# Fitting a nanobody to a mixed nonpolar and charged surface

How does a binder cover oily side chains when charged ones lie right beside them? Burying nonpolar surface is generally favorable, but burying a charge without a partner is costly. This site on UPF0250 protein CMP07_13270, from Gammaproteobacteria, poses that problem, with methionines, leucines and aromatic rings lying among arginines and glutamates.

Target sequence: MNIKLDTEGALEFPCRYPVKAMTHARERALDQVITAIANQGADPDRASVTVRPSRNGRFQSITVEVHAQSRTQLESVYSSLRALDVVVMTL

Starting nanobody (VHH): QLQLVESGGGLVQAGGSLRLSCTASGSEYPMGWFRQGPGKEREFVAYISSSGGTTLYADSVKGRFTISRDNAKNTLYLQMNSLKSEDTAVYYCAAEVLSYSSFGAVWGKGTRVTVSS

The two are predicted to dock like this:
């Protein structure tokens, strides 16, 4: 699902939003990302998950569509992801 | 609003060097370099923390590329040495914005690097 930030870049809520993070390629990285999203109440869509490893496999990008009810909730999702040691950078 | 502008790309012989720059309108964000080669997906190259104290590199560039920043000039650098044909790509600067108004990274438009042999 592709959601564009139209006009002034504002999203209308509730919405589905593709949350993306670059992580270290550790076995539990996906579980930690999903759990962090779920803990904020943003209902991560497990069927939407895409994991794309780096060429050498040390890093990976994880994309998960979330169901965000508010801007504040989506902001808390990103804050929670940034707090994970496994997350290098949110994208 | 944060804007990122890359420069320094060009054509270079294998074994040569280039230095990429990315000028930002702010300097307190973690930043990174990514690249997209012909027919490939965008891939991670290097990361630097907001202070510059922590760096990470993709294995394919480790030892050859150096990420650095000059926060007084709001500029991110990528020094690329010992270039190989597989380094040919459009290189993108990215900043992880920590403000309430941004969701994820802000990206530059990219600068093209072509390595010929």
């Amino acid at each position: 699902m592709n959601i564009k930030l139209d006009t002034e870049g504002a999203l209308e809520f509730p919405c589905r939003y593709p949350v993306k993070a670059m992580t270290h390629a550790r076995e539990r990285a996906l579980d930690q990302v999903i759990t962090a999203i779920a803990n904020q109440g943003a209902d991560p869509d497990r069927a939407s998950v895409t994991v794309r490893p780096s060429r050498n496999g040390r890093f990976q990008s994880i994309t998960v569509e979330v169901h965000a009810q508010s801007r504040t909730q989506l902001e808390s999702v990103y804050s929670s992801l940034r707090a994970l040691d496994v997350v290098v950078m949110t994208l | 609003q944060l804007q990122l502008v890359e420069s320094g790309g060009g054509l270079v012989q294998a074994g040569g060097s280039l230095r990429l720059s990315c000028t930002a309108s702010g300097s307190e964000y973690p930043m990174g370099w990514f690249r997209q080669g012909p027919g490939k997906e965008r891939e991670f190259v290097a990361y630097i923390s907001s202070s510059g104290g922590t760096t990470l590199y993709a294995d394919s560039v480790k030892g050859r590329f150096t990420i650095s920043r000059d926060n007084a000039k709001n500029t991110l650098y990528l020094q690329m040495n010992s270039l190989k044909s597989e380094d040919t790509a459009v290189y993108y600067c990215a900043a992880e914005v920590l403000s309430y108004s941004s969701f994820g990274a802000v990206w530059g438009k990219g600068t093209r690097v072509t390595v010929s042999s």

All structures and rankings here come from computational prediction, with no affinity measured. Numbering is sequential along each chain rather than following an antibody scheme. Mutations are always in the binder, and each variant is built on and compared with the reference, the best design so far.

## 1. Y100→D

Problem: Binder Y100 has no consistent target contact. What does aspartate do here?

Solution: The variant roughly ties in silico, so the starting design remains the reference. D100 rests against target A10, and its backbone hydrogen-bonds to target R71 and the backbone of L11. These bonds need no particular side chain, which may explain the indifference.

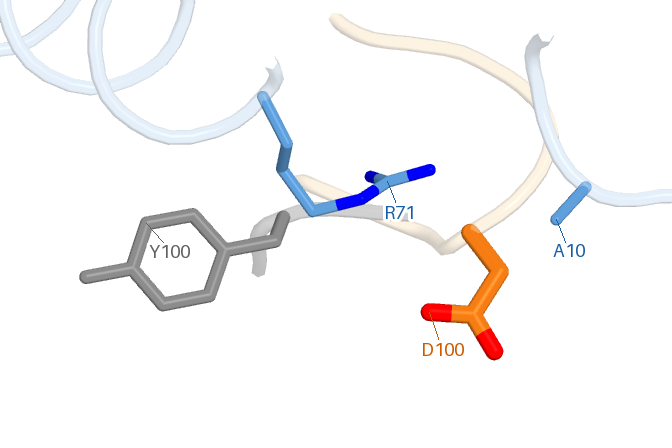
Y100→D near target A10 and R71, with the old side chain gray, the new one orange and target residues blue. Each close-up shows one of several predicted models, with close polar atoms joined by dashes; some don't hold up in repeat predictions, and the text doesn't count them.

## 2. G32→M

Problem: Binder G32 just grazes target M89. How does methionine compare?

Solution: It underperforms badly in silico, with no reliable bound arrangement predicted. Glycine has no side chain, and the interface probably lacks room for a long one here. G32 stays.

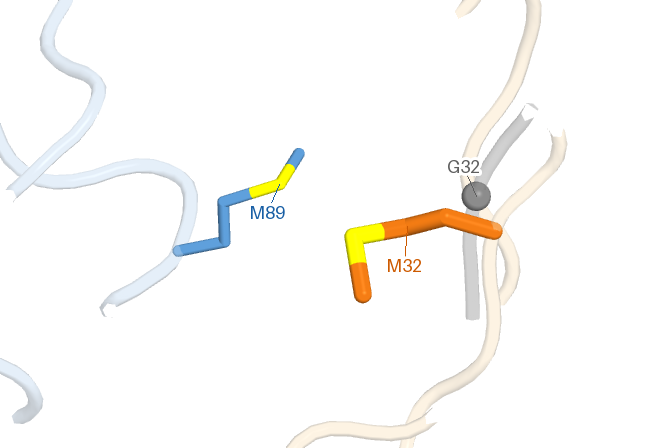
G32→M beside target M89.

## 3. Y47→E + Y100→F

Problem: Binder Y47 lies against target V88, while Y100 has no steady partner. What if the first becomes acidic and the second loses its hydroxyl?

Solution: The pair underperforms by a wide margin in silico and is dropped. Its placement is uncertain. A charge beside valine is a plausible cause, but this variant cannot separate the mutations.

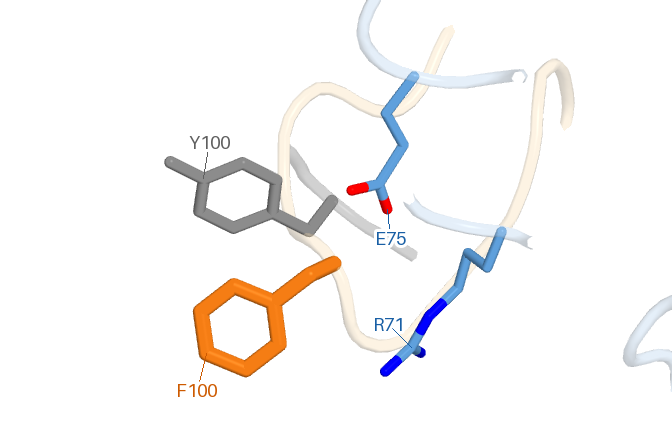
Y100→F with target R71 and E75.

## 4. E96→Y

Problem: Binder E96 forms a salt bridge with target R82, contacts M89, and hydrogen-bonds to T90, including its backbone. Can tyrosine take its place?

Solution: In silico, this variant greatly underperforms, and no dependable complex emerges. Tyrosine cannot supply the negative charge, and its ring may crowd a spot suited to a carboxylate. The reference keeps E96.

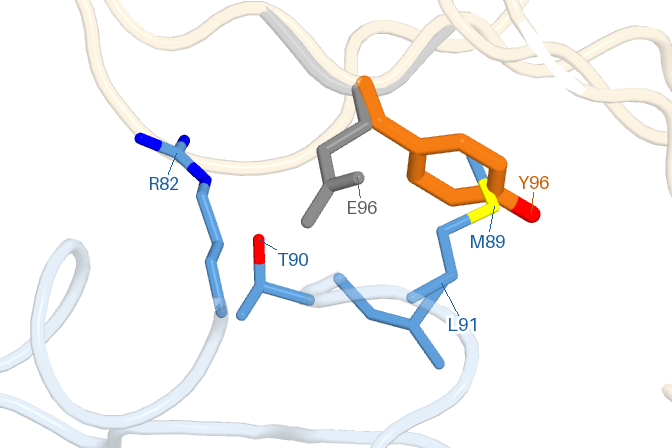
E96→Y among target R82, M89, T90 and L91.

## 5. Y47→E

Problem: Binder Y47 covers target V88. What does glutamate do with no accompanying mutation?

Solution: Alone, it underperforms severely in silico and is discarded. With no trustworthy geometry to inspect, the inference is that a carboxylate covers valine poorly compared with a ring. This mutation suffices to account for variant 3, leaving the effect of Y100→F unknown.

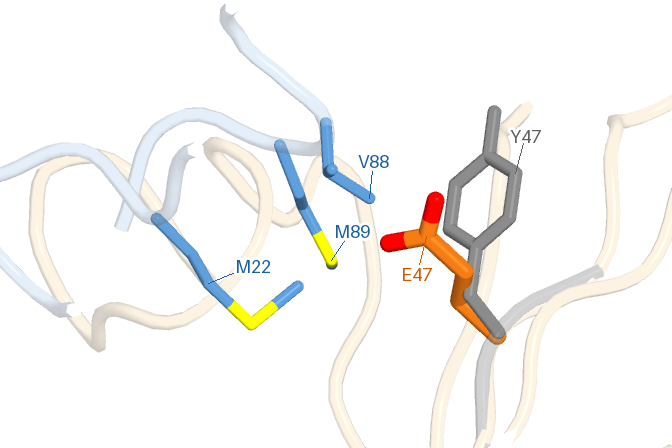
Y47→E near target M22, V88 and M89.

## 6. P30→Y + F103→M

Problem: Binder P30 brushes target M89, and F103 nestles among target Y17 and the helical residues R71, L74, E75 and Y78. What follows from adding one aromatic ring and removing another?

Solution: The variant underperforms in silico and is set aside. Its contacts cannot be assigned reliably. Flexible methionine may fill the pocket less well than phenylalanine, or losing proline may loosen its loop.

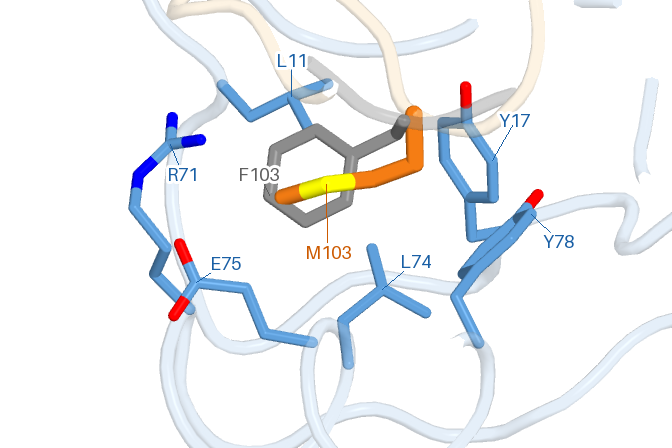
F103→M among target L11, Y17, R71, L74, E75 and Y78.

## 7. P30→L

Problem: Binder P30 makes only glancing contact with target M89. Does switching to leucine matter?

Solution: Leucine underperforms in silico, so proline remains. The binder has no well-defined placement, and so slight an original contact does not explain why. Proline's constraint on the backbone may be what counts.

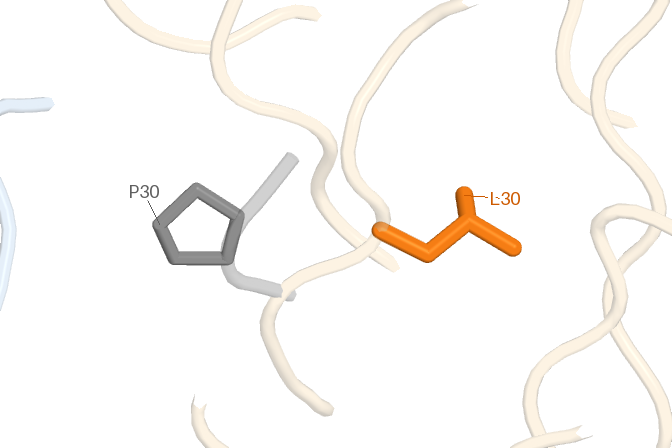
P30→L, with no target residue near enough to draw.

## 8. L56→P

Problem: Binder L56 sits against F59 and V88 on the target's strands. How does proline, also nonpolar, fare?

Solution: It underperforms the reference in silico and yields no convincing complex. Proline has less reach and no backbone NH, so it could both uncover the patch and distort the binder. L56 is retained.

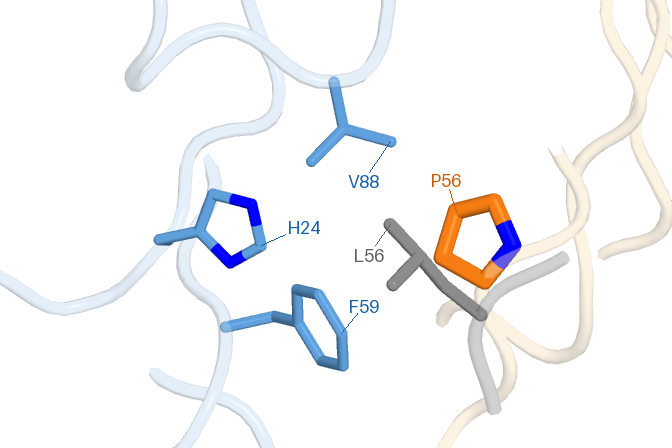
L56→P near target H24, F59 and V88.

## 9. S101→Y

Problem: Binder S101 has no persistent partner on the target. What happens with a much larger tyrosine?

Solution: This variant outperforms in silico and becomes the reference. Y101 lies against target loop residues G9 and A10. Such small residues leave the backbone accessible, probably offering the ring a surface that serine cannot cover.

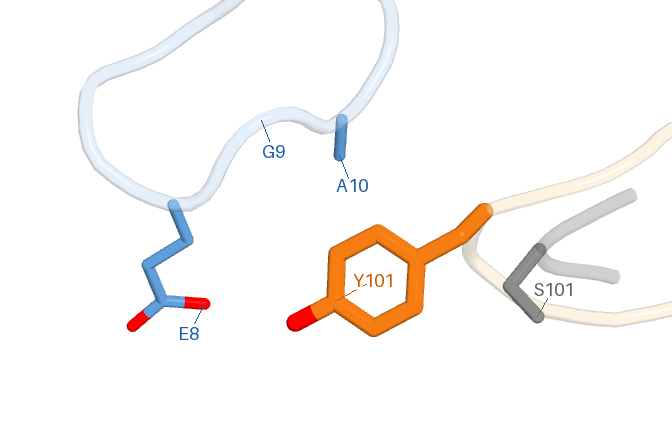
S101→Y beside target E8, G9 and A10.

## 10. F103→L + G104→L

Problem: Binder F103 occupies its pocket, now including target L11, while G104 skims target Y78, T90 and L91. How do leucines at both positions perform?

Solution: Together they underperform heavily in silico and are rejected. No reliable contacts are predicted. Leucine might underfill the pocket at 103, overcrowd position 104, or both.

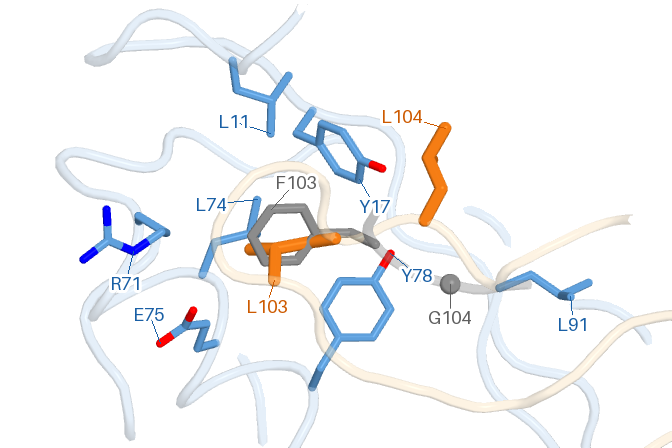
F103→L + G104→L with target L11, Y17, L74, Y78 and L91.

## 11. E96→M + G104→L

Problem: Binder E96 makes polar bonds to target R82 and T90, and G104 lightly meets target Y78, T90 and L91. What does making both hydrophobic do?

Solution: The result underperforms sharply in silico, with its docking unresolved, and the reference stands. Methionine resembles glutamate in length but cannot form a salt bridge. That loss is a likely contributor, though bulk at 104 could also be responsible.

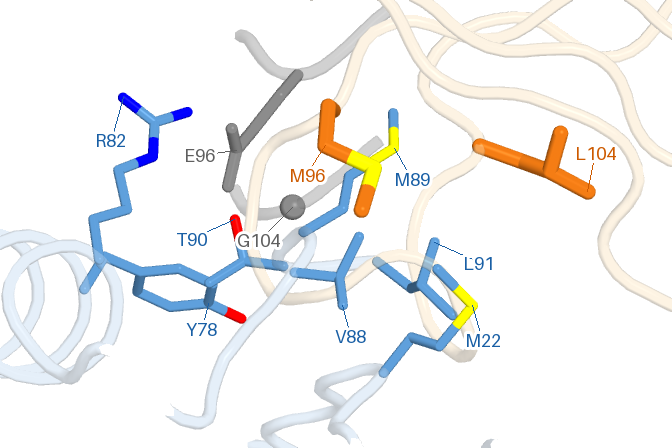
E96→M + G104→L near target Y78, R82, M89, T90 and L91.

## 12. G32→Y + F103→L

Problem: Binder G32 scarcely reaches target M89, while F103 lodges between target Y17 and the helix. What if the first grows and the second shrinks?

Solution: In silico the combination strongly underperforms, so neither mutation is kept. No credible complex is predicted. Crowding at 32 would agree with variant 2, but the loss of the ring at 103 confounds the comparison.

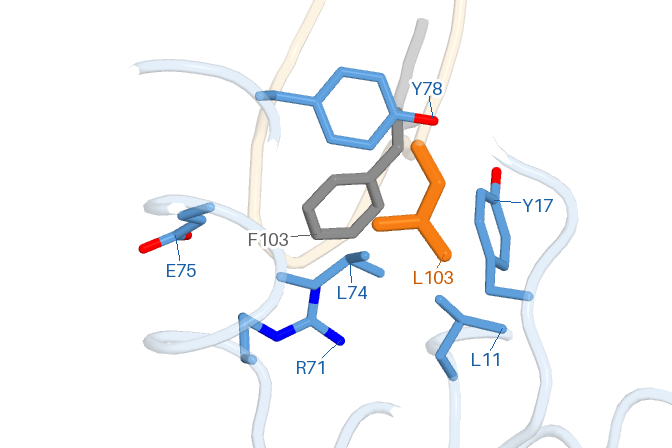
F103→L among target L11, Y17, R71, L74, E75 and Y78.

## 13. L56→M + F103→Y

Problem: In this reference, binder L56 contacts target V88, and F103 is surrounded by target L11, Y17, R71, L74, E75 and Y78. How do two conservative mutations rank?

Solution: They underperform markedly in silico and are not carried forward. The bound geometry is unclear. Tyrosine's hydroxyl may lack room or a partner in the pocket, or methionine may cover the valine less snugly.

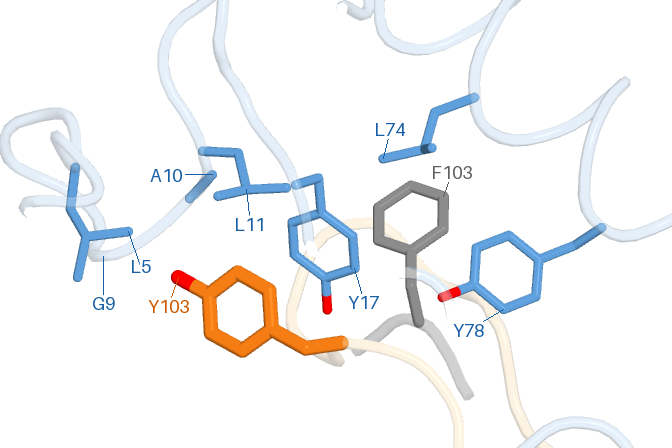
F103→Y with target G9, A10, L11, Y17, L74 and Y78.

## 14. L98→Q

Problem: Binder L98 leans on Y78 and R82 of the target's helix. What does polar glutamine change?

Solution: It outperforms by a large margin in silico, joining Y101 in the new reference. Q98 contacts target E75. Binder L56 regains target F59 and the G104 backbone hydrogen-bonds to target T90, although E96 packs less closely there. A polar side chain probably suits this charged helix face better than leucine does.

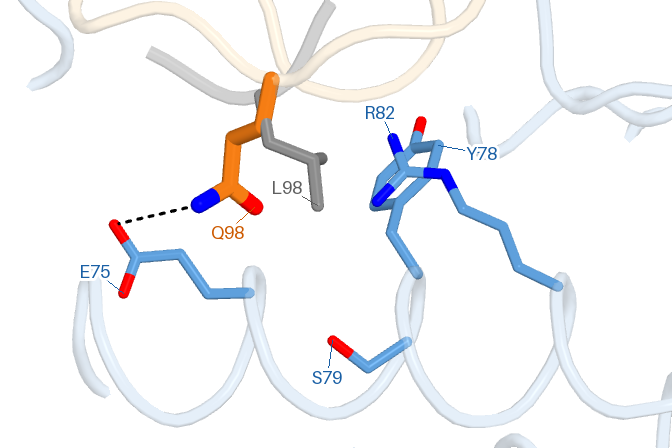
L98→Q alongside target E75, Y78, S79 and R82.

## 15. A94→M

Problem: Binder A94 is only marginally in contact with target M89. What does a longer nonpolar side chain do?

Solution: The variant underperforms in silico, and A94 stays. M94 and F44 both meet target M89, and E96 gains a salt bridge to target R82. However, Y47 loses its packing against target V88, as does E41 against target R52. The added bulk seems to shift the interface at a net cost.

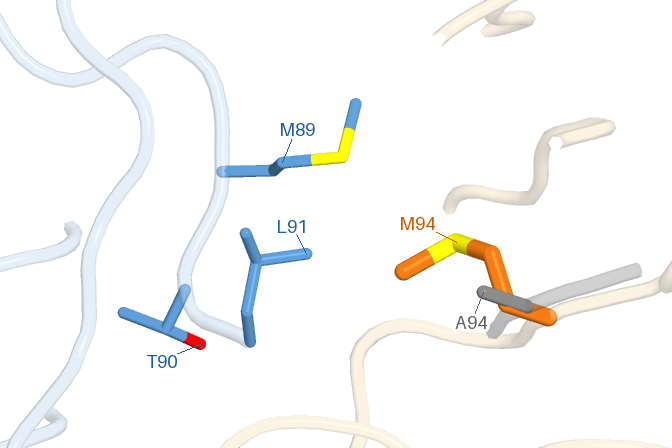
A94→M near target M89, T90 and L91.

## 16. Y101→D

Problem: Binder Y101 covers target G9 and A10 and hydrogen-bonds to the backbone of target E8. How does aspartate compare?

Solution: Aspartate underperforms substantially in silico, so Y101 is kept. D101 merely brushes target R71, and the bond from G104 to target T90 disappears. As with serine, a short side chain apparently cannot replace the ring against this loop.

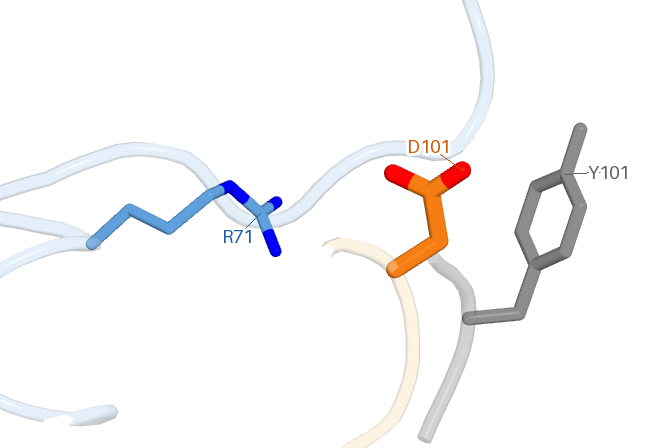
Y101→D with target R71.

## 17. E96→D + Q98→T

Problem: Binder E96 contacts target R82 and M89 and hydrogen-bonds to T90, while Q98 touches target E75. What does shortening both do?

Solution: The pair outperforms in silico and becomes the reference. D96 keeps the hydrogen bonds to target T90, packs against it, and forms a salt bridge with target R82, to which T98 also hydrogen-bonds. Binder Y100 loses its packing against target R71, and G104 its bond to target T90. Closer polar pairing around the arginine may outweigh those losses, but neither mutation can be credited alone.

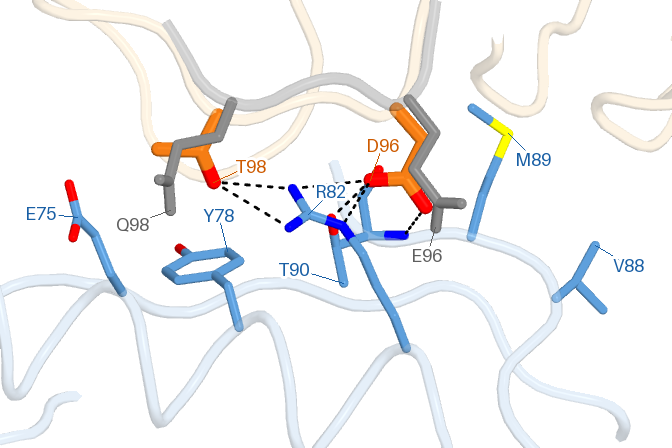
E96→D + Q98→T with target E75, Y78, R82, M89 and T90.

## 18. Y47→D

Problem: Binder Y47 now spans target V88 and M89. How does aspartate fare in this setting?

Solution: It underperforms drastically in silico, leaving the binder without a reliable placement, and Y47 remains. As with glutamate, the likely fault is replacing a broad ring with a charge over nonpolar side chains.

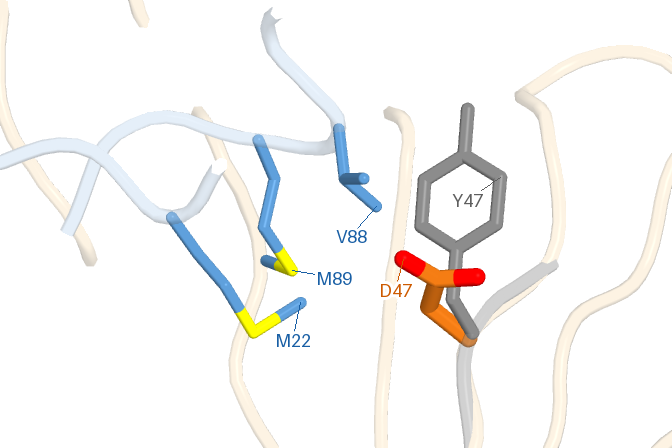
Y47→D near target M22, V88 and M89.

## 19. Y100→E

Problem: Binder Y100 now touches target A10, and its backbone hydrogen-bonds to target R71. What does glutamate do near that arginine?

Solution: In silico it performs about level with the reference, which is retained. The backbone bond survives, but no salt bridge to target R71 appears. Binder Y101 loses target E8 and G9, the R42 backbone bonds to target R52, and K40 approaches the like-charged target R55. These shifts may cancel, with position 100 again acting mainly through its backbone.

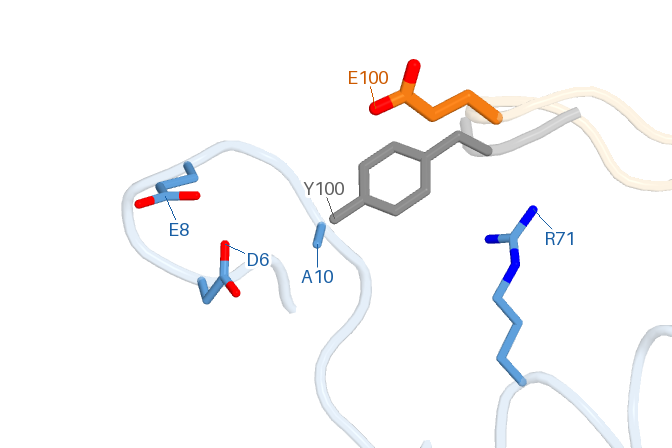
Y100→E with target D6, E8, A10 and R71.

## What this target wants from a binder

The best design is variant 17, carrying E96→D + L98→T + S101→Y relative to the start, which it far outperforms in silico. Its interface is predicted with confidence.

Final sequence: QLQLVESGGGLVQAGGSLRLSCTASGSEYPMGWFRQGPGKEREFVAYISSSGGTTLYADSVKGRFTISRDNAKNTLYLQMNSLKSEDTAVYYCAADVTSYYSFGAVWGKGTRVTVSS

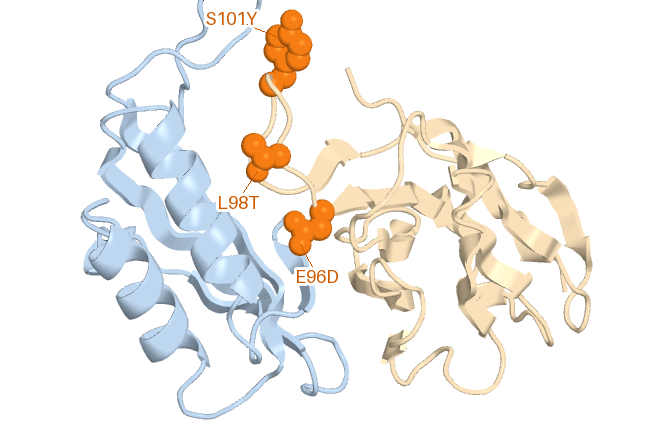
The whole final complex, with the target pale blue, the binder pale orange and side chains that differ from the start as orange spheres.

The predictions favor nonpolar cover for the target's strands. Binder F34, F44, Y47 and L56 collectively meet target M22, F59, V88 and M89, while A105 and W107 cover the adjoining target L91. Binder F103 fills the pocket beside the helix. Every variant replacing it underperforms, although each also carries another mutation. Tyrosine at 101 is preferred over serine or aspartate against the target's E8–A10 loop.

Around target R82 and T90, the predictions favor polar partners: a carboxylate at binder position 96 and a neutral polar residue at 98, with D96 and T98 the best pairing tried. Binder E41, E43 and D59 add modelled salt bridges to target R52, R55 and R58, respectively, though no variant tests them. Position 100 accepts tyrosine or an acid about equally.

The same predictions argue against acids at binder position 47, bulk at 32 or 94, proline at 56 and replacing P30. Enlarging G104 is suspect too, on the evidence of paired mutations only.